Q: How can a nanobody grip helices whose greasy side chains lie among charged ones? The target is an archaeal transcription regulator TrmB N-terminal domain-containing protein.

Target sequence: MRKGGAFCETYGKSIRNTVLEYLLENQALDFAVGDMAREVKISRPKAYEIIGELEKKGFVAKSRIIGKTQLYLLNKTNPRAKLLMKSFKECLRLVAEEHLDNHAHSAVQSSRAGLAYAKSI

Starting nanobody: QVQLQESGGGLVQAGGSLRLSCAASGFTSRFNLEGWYRQAPGKEREFVAWIDNSGDPDYADSVKGRFTISRDNAKNTVYLQMNSLKPEDTAVYYCARLLAVGFQATVYWGQGTQVTVSS

Predicted structure:
Amino acid sequence: MRKGGAFCETYGKSIRNTVLEYLLENQALDFAVGDMAREVKISRPKAYEIIGELEKKGFVAKSRIIGKTQLYLLNKTNPRAKLLMKSFKECLRLVAEEHLDNHAHSAVQSSRAGLAYAKSI
Amino acid sequence: QVQLQESGGGLVQAGGSLRLSCAASGFTSRFNLEGWYRQAPGKEREFVAWIDNSGDPDYADSVKGRFTISRDNAKNTVYLQMNSLKPEDTAVYYCARLLAVGFQATVYWGQGTQVTVSS
Repeated sequence: MRKGGAFCETYGKSIRNTVLEYLLENQALDFAVGDMAREVKISRPKAYEIIGELEKKGFVAKSRIIGKTQLYLLNKTNPRAKLLMKSFKECLRLVAEEHLDNHAHSAVQSSRAGLAYAKSI
Repeated sequence: QVQLQESGGGLVQAGGSLRLSCAASGFTSRFNLEGWYRQAPGKEREFVAWIDNSGDPDYADSVKGRFTISRDNAKNTVYLQMNSLKPEDTAVYYCARLLAVGFQATVYWGQGTQVTVSS
């Protein structure tokens, strides 16, 4: 399982939350379950299990088929999916504000005028 | 890696308008937030506005109704239209982009552009 980002830091790291974070990060495009499994670093059977559960709950929907591959997308019209999308934006804002706090506590000598990277621990 | 270039700052009288631009090099199809923070002398940097990939904006209460954030995806540029400017809007305005990818979200900051609103 890949390392979690802002969403998983807020809500806890689990396979399910890591899959949800993938969906939120990639909400502009549909995806193949196999590609998601590879990026999240989970087995294909586990990925299909979770996507099946999310589809039953209306969080994802089937989109198009390319060759023999069914693609899926985040169901942005689902009210609970909309709550997740709003929460994800707030998680990202908290990360940005944490970077401001870290910048204020550590003297930063910028070599590329105005660029700043969050440093991982 | 993303590099950000702000432009459009300057001196303006109260009630006036300015348009800030933030051009970015580098592109991603991943979800991101783009926007503006500002820092007045002796104060902490504060949120002004965000816009997401879909064009959905969010604003700080202090600027809502006066400022409009927009994006031009073809130019990879975000704009902040600032109307009805007040002396309290005087600050260095920083463009920011937050990329929500991988291990930790990455925040990129511009150099800042000075906005001065005279009374």

A: It has to cover nonpolar surface while leaving charges paired or in water. Every structure and binding effect here comes from computation rather than measurement. Numbering runs sequentially along each chain, without an antibody scheme. Each step changes the best binder so far, called the reference.

Q: Binder Asp56, in CDR2, grazes target Lys89. Does Asp56Trp retain less affinity than the reference?

A: Yes, it is predicted to retain less, with no reliable placement on the target. Losing a negative charge near that lysine may be the cost.

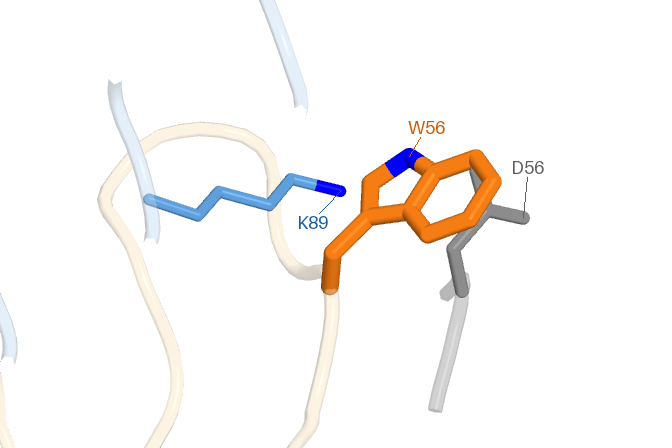
Asp56Trp by target Lys89, with the old side chain gray, the new one orange and target residues blue. These views use one predicted model apiece and draw its polar contacts as dashes; a bond that most other predictions lack is treated as absent in the text.

Q: Binder Leu33, in CDR1, rests against target Lys89 and Leu92. What happens to affinity with Leu33Asp?

A: Predicted affinity falls sharply, and the binding geometry becomes uncertain. A carboxylate probably suits neither the leucine nor the lysine's hydrocarbon stem.

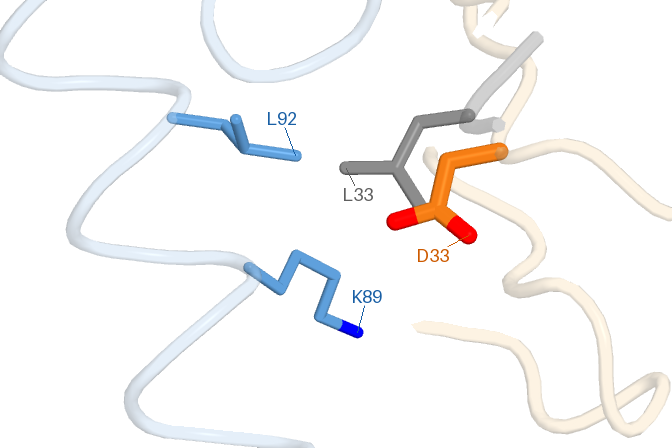
Leu33Asp beside target Lys89 and Leu92.

Q: Binder Phe31 nestles among target Glu25, Gln27, Phe88, Lys89 and Leu92, with a backbone hydrogen bond to Glu25. Would dropping Phe31Val mean missing a better binder?

A: No, drop it; modelled binding declines. No dependable pose emerges, but valine is probably too short to span the surface the ring covers.

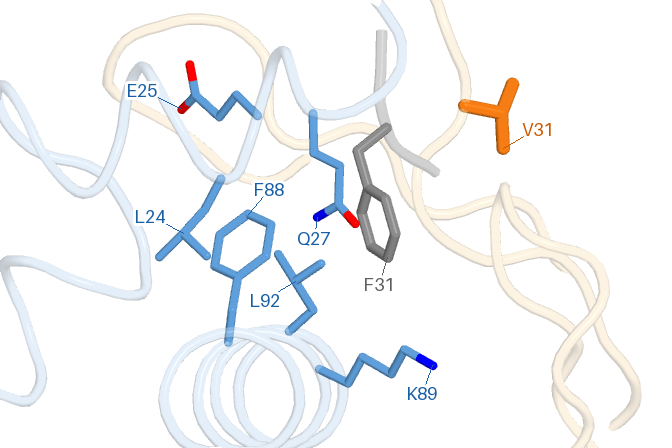
Phe31Val laid onto the earlier pose, with target Glu25, Gln27, Phe88, Lys89 and Leu92.

Q: Binder Thr106, in CDR3, has no steady target contact. Suppose Thr106Ser is introduced. What happens?

A: Probably little change in binding, by the prediction, so the reference stays. Serine only brushes target Lys119, and the lost methyl seems unimportant.

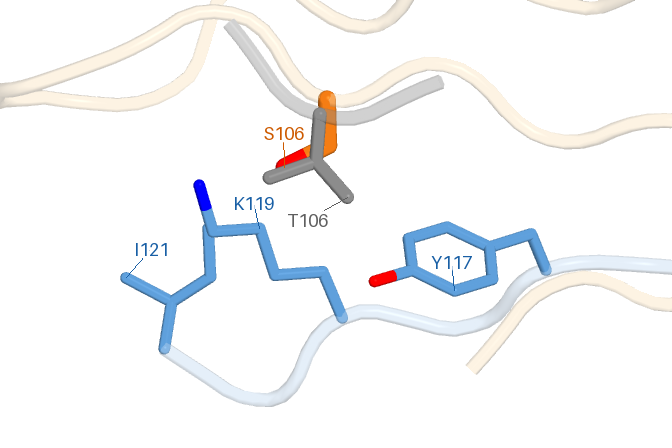
Thr106Ser with target Tyr117, Lys119 and Ile121.

Q: Binder Val101 just reaches target Glu25. Does Val101Pro retain less affinity?

A: Yes, computed affinity is lower, and the pose is unresolved. Proline restricts the backbone and removes its amide hydrogen, which may distort CDR3.

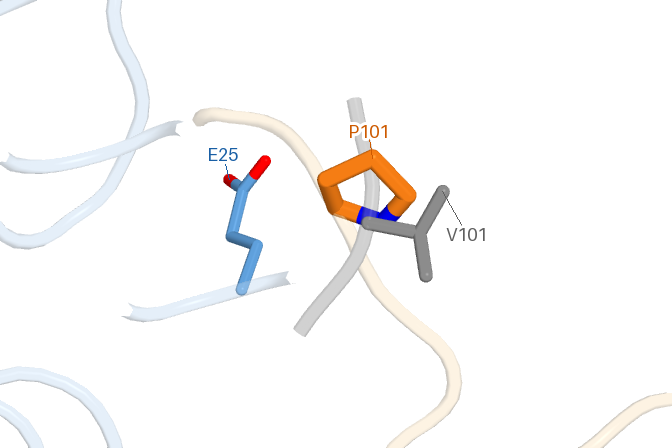
Val101Pro near target Glu25.

Q: Back to binder Leu33, against target Lys89 and Leu92. What does Leu33Gly do to affinity?

A: Predicted affinity falls steeply, with no trustworthy pose. Glycine adds no charge, so the problem it shares with aspartate is likely the loss of leucine's nonpolar bulk.

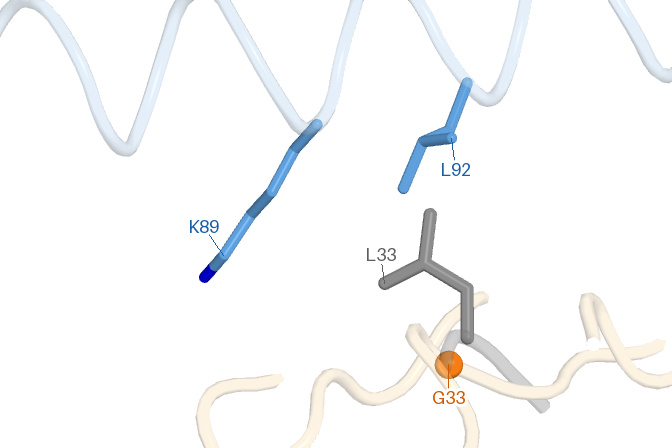
Leu33Gly laid onto the earlier pose, with target Lys89 and Leu92.

Q: Binder Tyr108 has no lasting target contact. I'm tempted to drop Tyr108Phe. Would I miss a better binder?

A: No, it is predicted to bind about the same, and the reference stands. Phenylalanine skims target Ile121 and the pose shifts. Binder Trp109 gains target His103 while binder Leu98 loses target Ala96, perhaps an even trade.

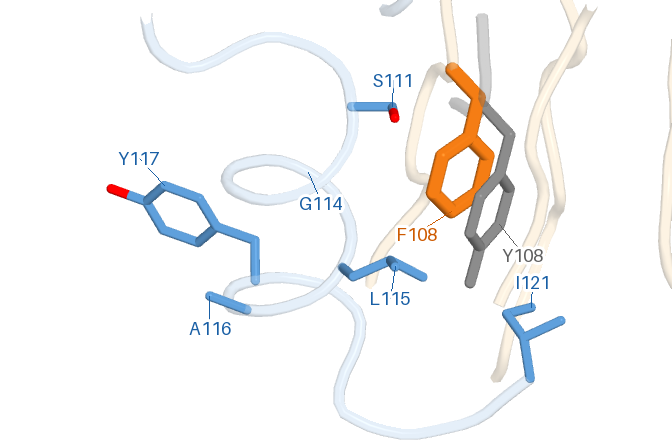
Tyr108Phe with target Leu115, Tyr117 and Ile121.

Q: Binder Gln104 also lacks a steady partner on the target. Suppose Gln104Thr is introduced?

A: Binding is expected to weaken, and the complex has no reliable arrangement. The contacts do not explain this loss.

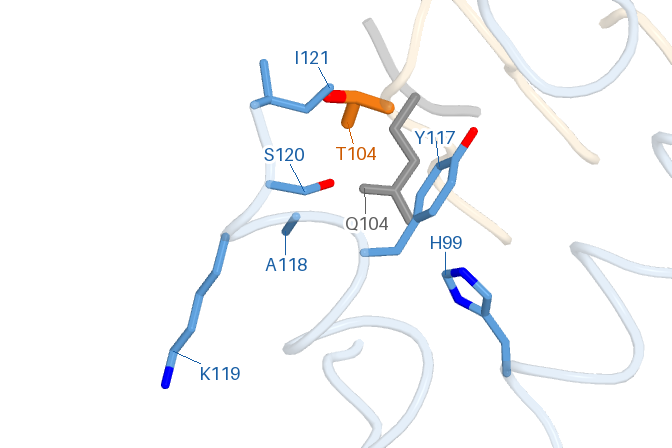
Gln104Thr with target His99, Tyr117, Lys119 and Ile121.

Q: Binder Arg30 forms salt bridges with target Glu25 and Glu39 and touches Asn26, while lying near the like charge of target Arg2. Does Arg30Asn retain less affinity?

A: No, it is predicted to hold more, and becomes the reference. Asparagine makes no steady contact, but the pose shifts. Binder Gly102 gains a backbone hydrogen bond to target Arg2, binder Phe103 trades target Lys3 for Gly4 and Thr18, and binder Ala100 leaves target Phe88. Relieving the repulsion may let CDR3 settle against the target's N-terminus, outweighing the lost salt bridges.

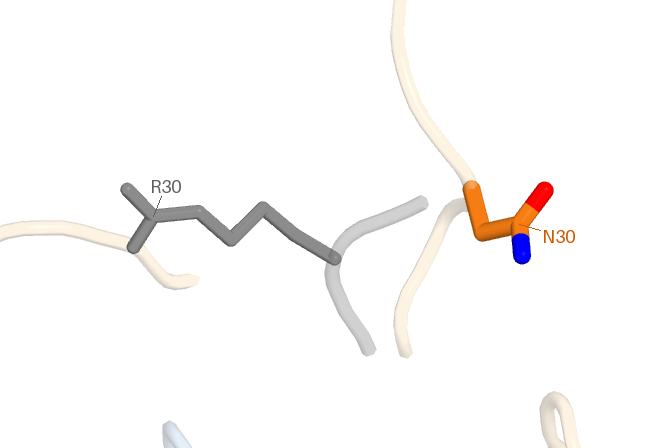
Arg30Asn, with the old binder laid onto the new pose and no target residue near enough to draw.

Q: Binder Leu98 now leans on target Leu92. What happens to affinity with Leu98Gln?

A: Computed affinity drops greatly, leaving no credible pose. A polar amide is probably costly to bury against leucine.

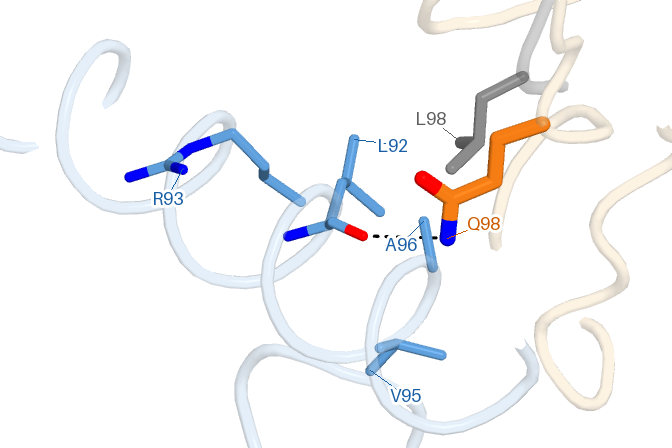
Leu98Gln with target Leu92, Arg93, Val95 and Ala96.

Q: Binder Asp52 lies against target Lys89 and forms a salt bridge with it. Would skipping Asp52Tyr mean missing a better binder?

A: No, skip it; predicted binding declines severely, and placement is uncertain. Tyrosine removes the charge pairing, and its ring may crowd the lysine.

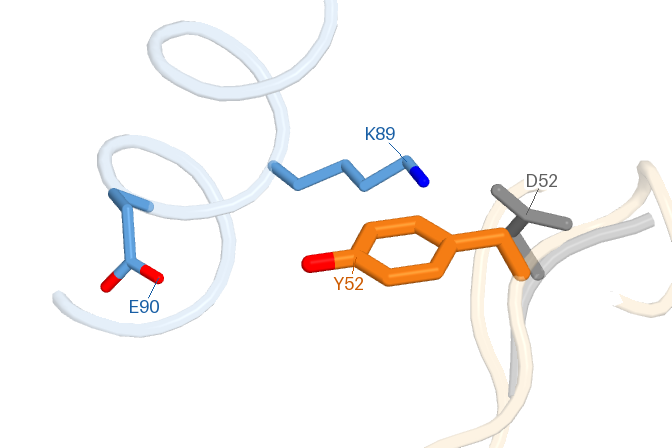
Asp52Tyr laid onto the earlier pose, with target Lys89 and Glu90.

Q: Suppose binder Leu98, against target Leu92, takes the change Leu98Phe. What happens?

A: Binding is predicted to weaken. The ring touches target Leu92, Val95 and Ala96, but binder Ala105 loses its contact with that valine. The penalty is milder than glutamine's, suggesting that this position needs both nonpolar character and leucine's shape.

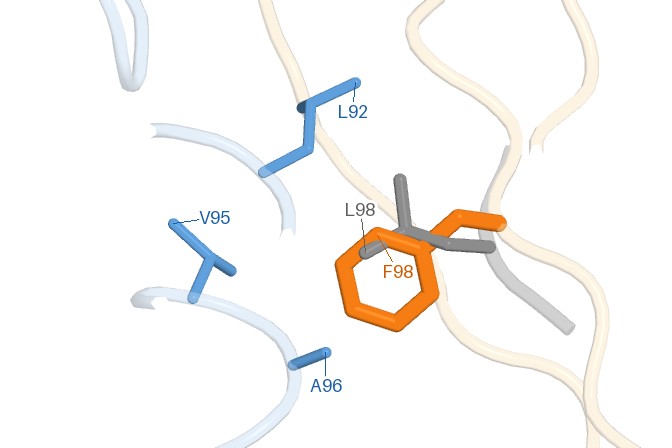
Leu98Phe with target Leu92, Val95 and Ala96.

Q: In the reference, binder Ala105 touches target Val95. Does Ala105Tyr retain less affinity?

A: No, it holds more in the prediction, and joins Arg30Asn in the reference. Tyrosine reaches target Gly5, Ala6, Phe88 and Leu92 and hydrogen-bonds to Glu21. As the pose shifts, binder Asn30 gains a hydrogen bond to target Asn26, and binder Ala100 loses target Leu92. The ring likely fills space that alanine leaves open, while its hydroxyl finds a polar partner.

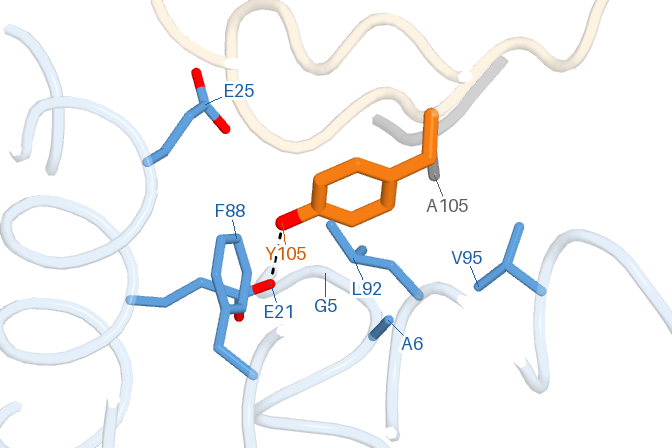
Ala105Tyr with target Gly5, Ala6, Glu21, Phe88, Leu92 and Val95.

Q: Binder Ala100 now sits against target Glu25. What happens to affinity with Ala100Val?

A: Modelled affinity falls sharply. Valine keeps target Glu25 and adds Leu92. Binder Phe103 also gains packing against that glutamate, while binder Tyr105 gains target Val95 and a hydrogen bond to Ala6 but loses Phe88. These contacts hardly explain so large a fall, though a branched side chain may strain the loop.

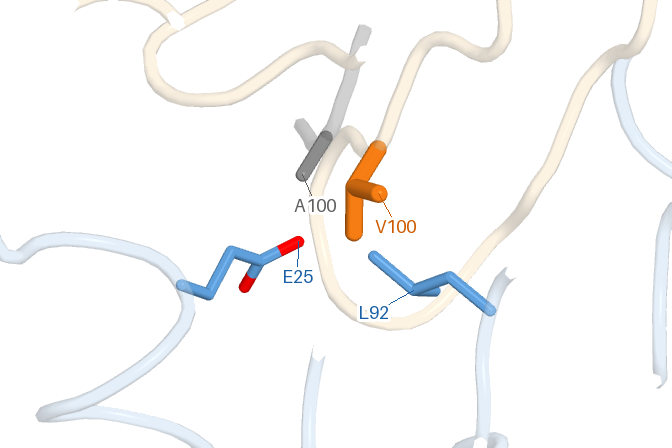
Ala100Val with target Glu25 and Leu92.

Q: Binder Leu33 still meets target Lys89 and Leu92. Would dropping Leu33Asp on this reference mean missing a better binder?

A: No, predicted binding again declines steeply, without a dependable pose. The apparent need for nonpolar bulk survives both accepted changes.

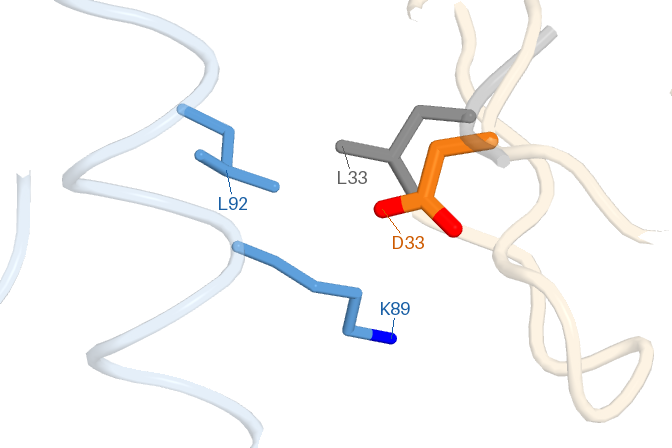
Leu33Asp overlaid on the earlier pose, beside target Lys89 and Leu92.

Q: Suppose Ala100Arg replaces the binder alanine next to target Glu25. What happens to binding?

A: It is expected to weaken greatly. Arginine forms a salt bridge with target Glu25 and a hydrogen bond to the Lys3 backbone, but approaches the positive Arg2. The pose shifts, and despite some gains elsewhere, binder Phe31 loses target Lys89, binder Gly102 its hydrogen bond to target Glu25, and binder Phe103 its contact with target Gly4. Since neutral valine also suffers, size is the likely common problem, with repulsion perhaps adding to it.

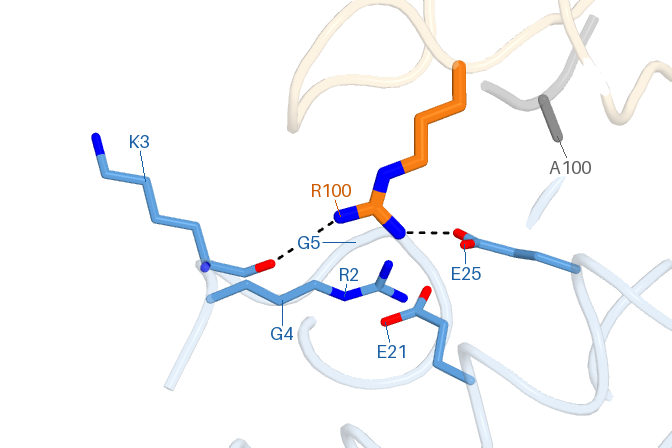
Ala100Arg with target Arg2, Lys3, Gly4 and Glu25.

Q: Binder Phe103 contacts target Arg2, Gly4, Thr18, Glu21 and Tyr22, and its backbone hydrogen-bonds to Glu25. Does Phe103Leu retain less affinity?

A: Yes, far less is predicted. Leucine keeps only target Arg2, Gly4 and Glu21. Binder Tyr105 gains a hydrogen bond to target Glu25, but binder Asn30 loses target Asn26, and binder Phe31 loses target Glu25 and Gln27. The broad ring probably braces both loops.

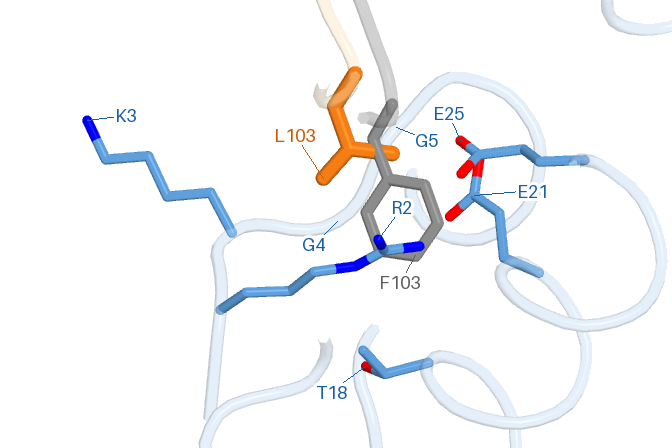
Phe103Leu with target Arg2, Gly4, Thr18, Glu21 and Glu25.

Q: Which design comes out best overall?

A: Arg30Asn + Ala105Tyr, which is predicted to bind far better than the start, with moderate confidence in its interface.

Final sequence: QVQLQESGGGLVQAGGSLRLSCAASGFTSNFNLEGWYRQAPGKEREFVAWIDNSGDPDYADSVKGRFTISRDNAKNTVYLQMNSLKPEDTAVYYCARLLAVGFQYTVYWGQGTQVTVSS

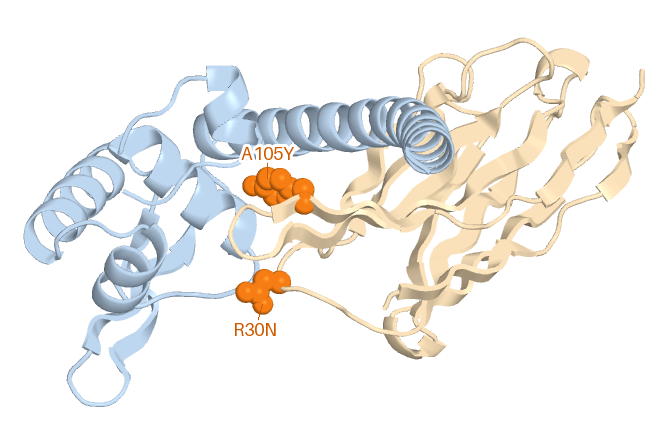
The final complex, target pale blue and binder pale orange, with binder Asn30 and Tyr105 side chains as orange spheres.

Q: What does this target want from a binder?

A: The predictions favor nonpolar cover around target Leu92, supplied by binder Phe31, Leu33 and Leu98. They favor acids around target Lys89, where binder Asp52, Asp56 and Asp58 form salt bridges. In CDR3 they favor a small Ala100 and rings at Phe103 and Tyr105, which span the target's N-terminal loop and neighboring helices. Binder Tyr37, Arg45, Phe47, Trp50, Val107 and Trp109 extend the modelled interface, though no step tests them.

On the binder, the predictions disfavor arginine near target Arg2, even when it makes salt bridges, along with shrinking the contact rings, making the leucines polar or enlarging position 98. They also disfavor proline at 101 and threonine at 104, although the original residues there make little contact.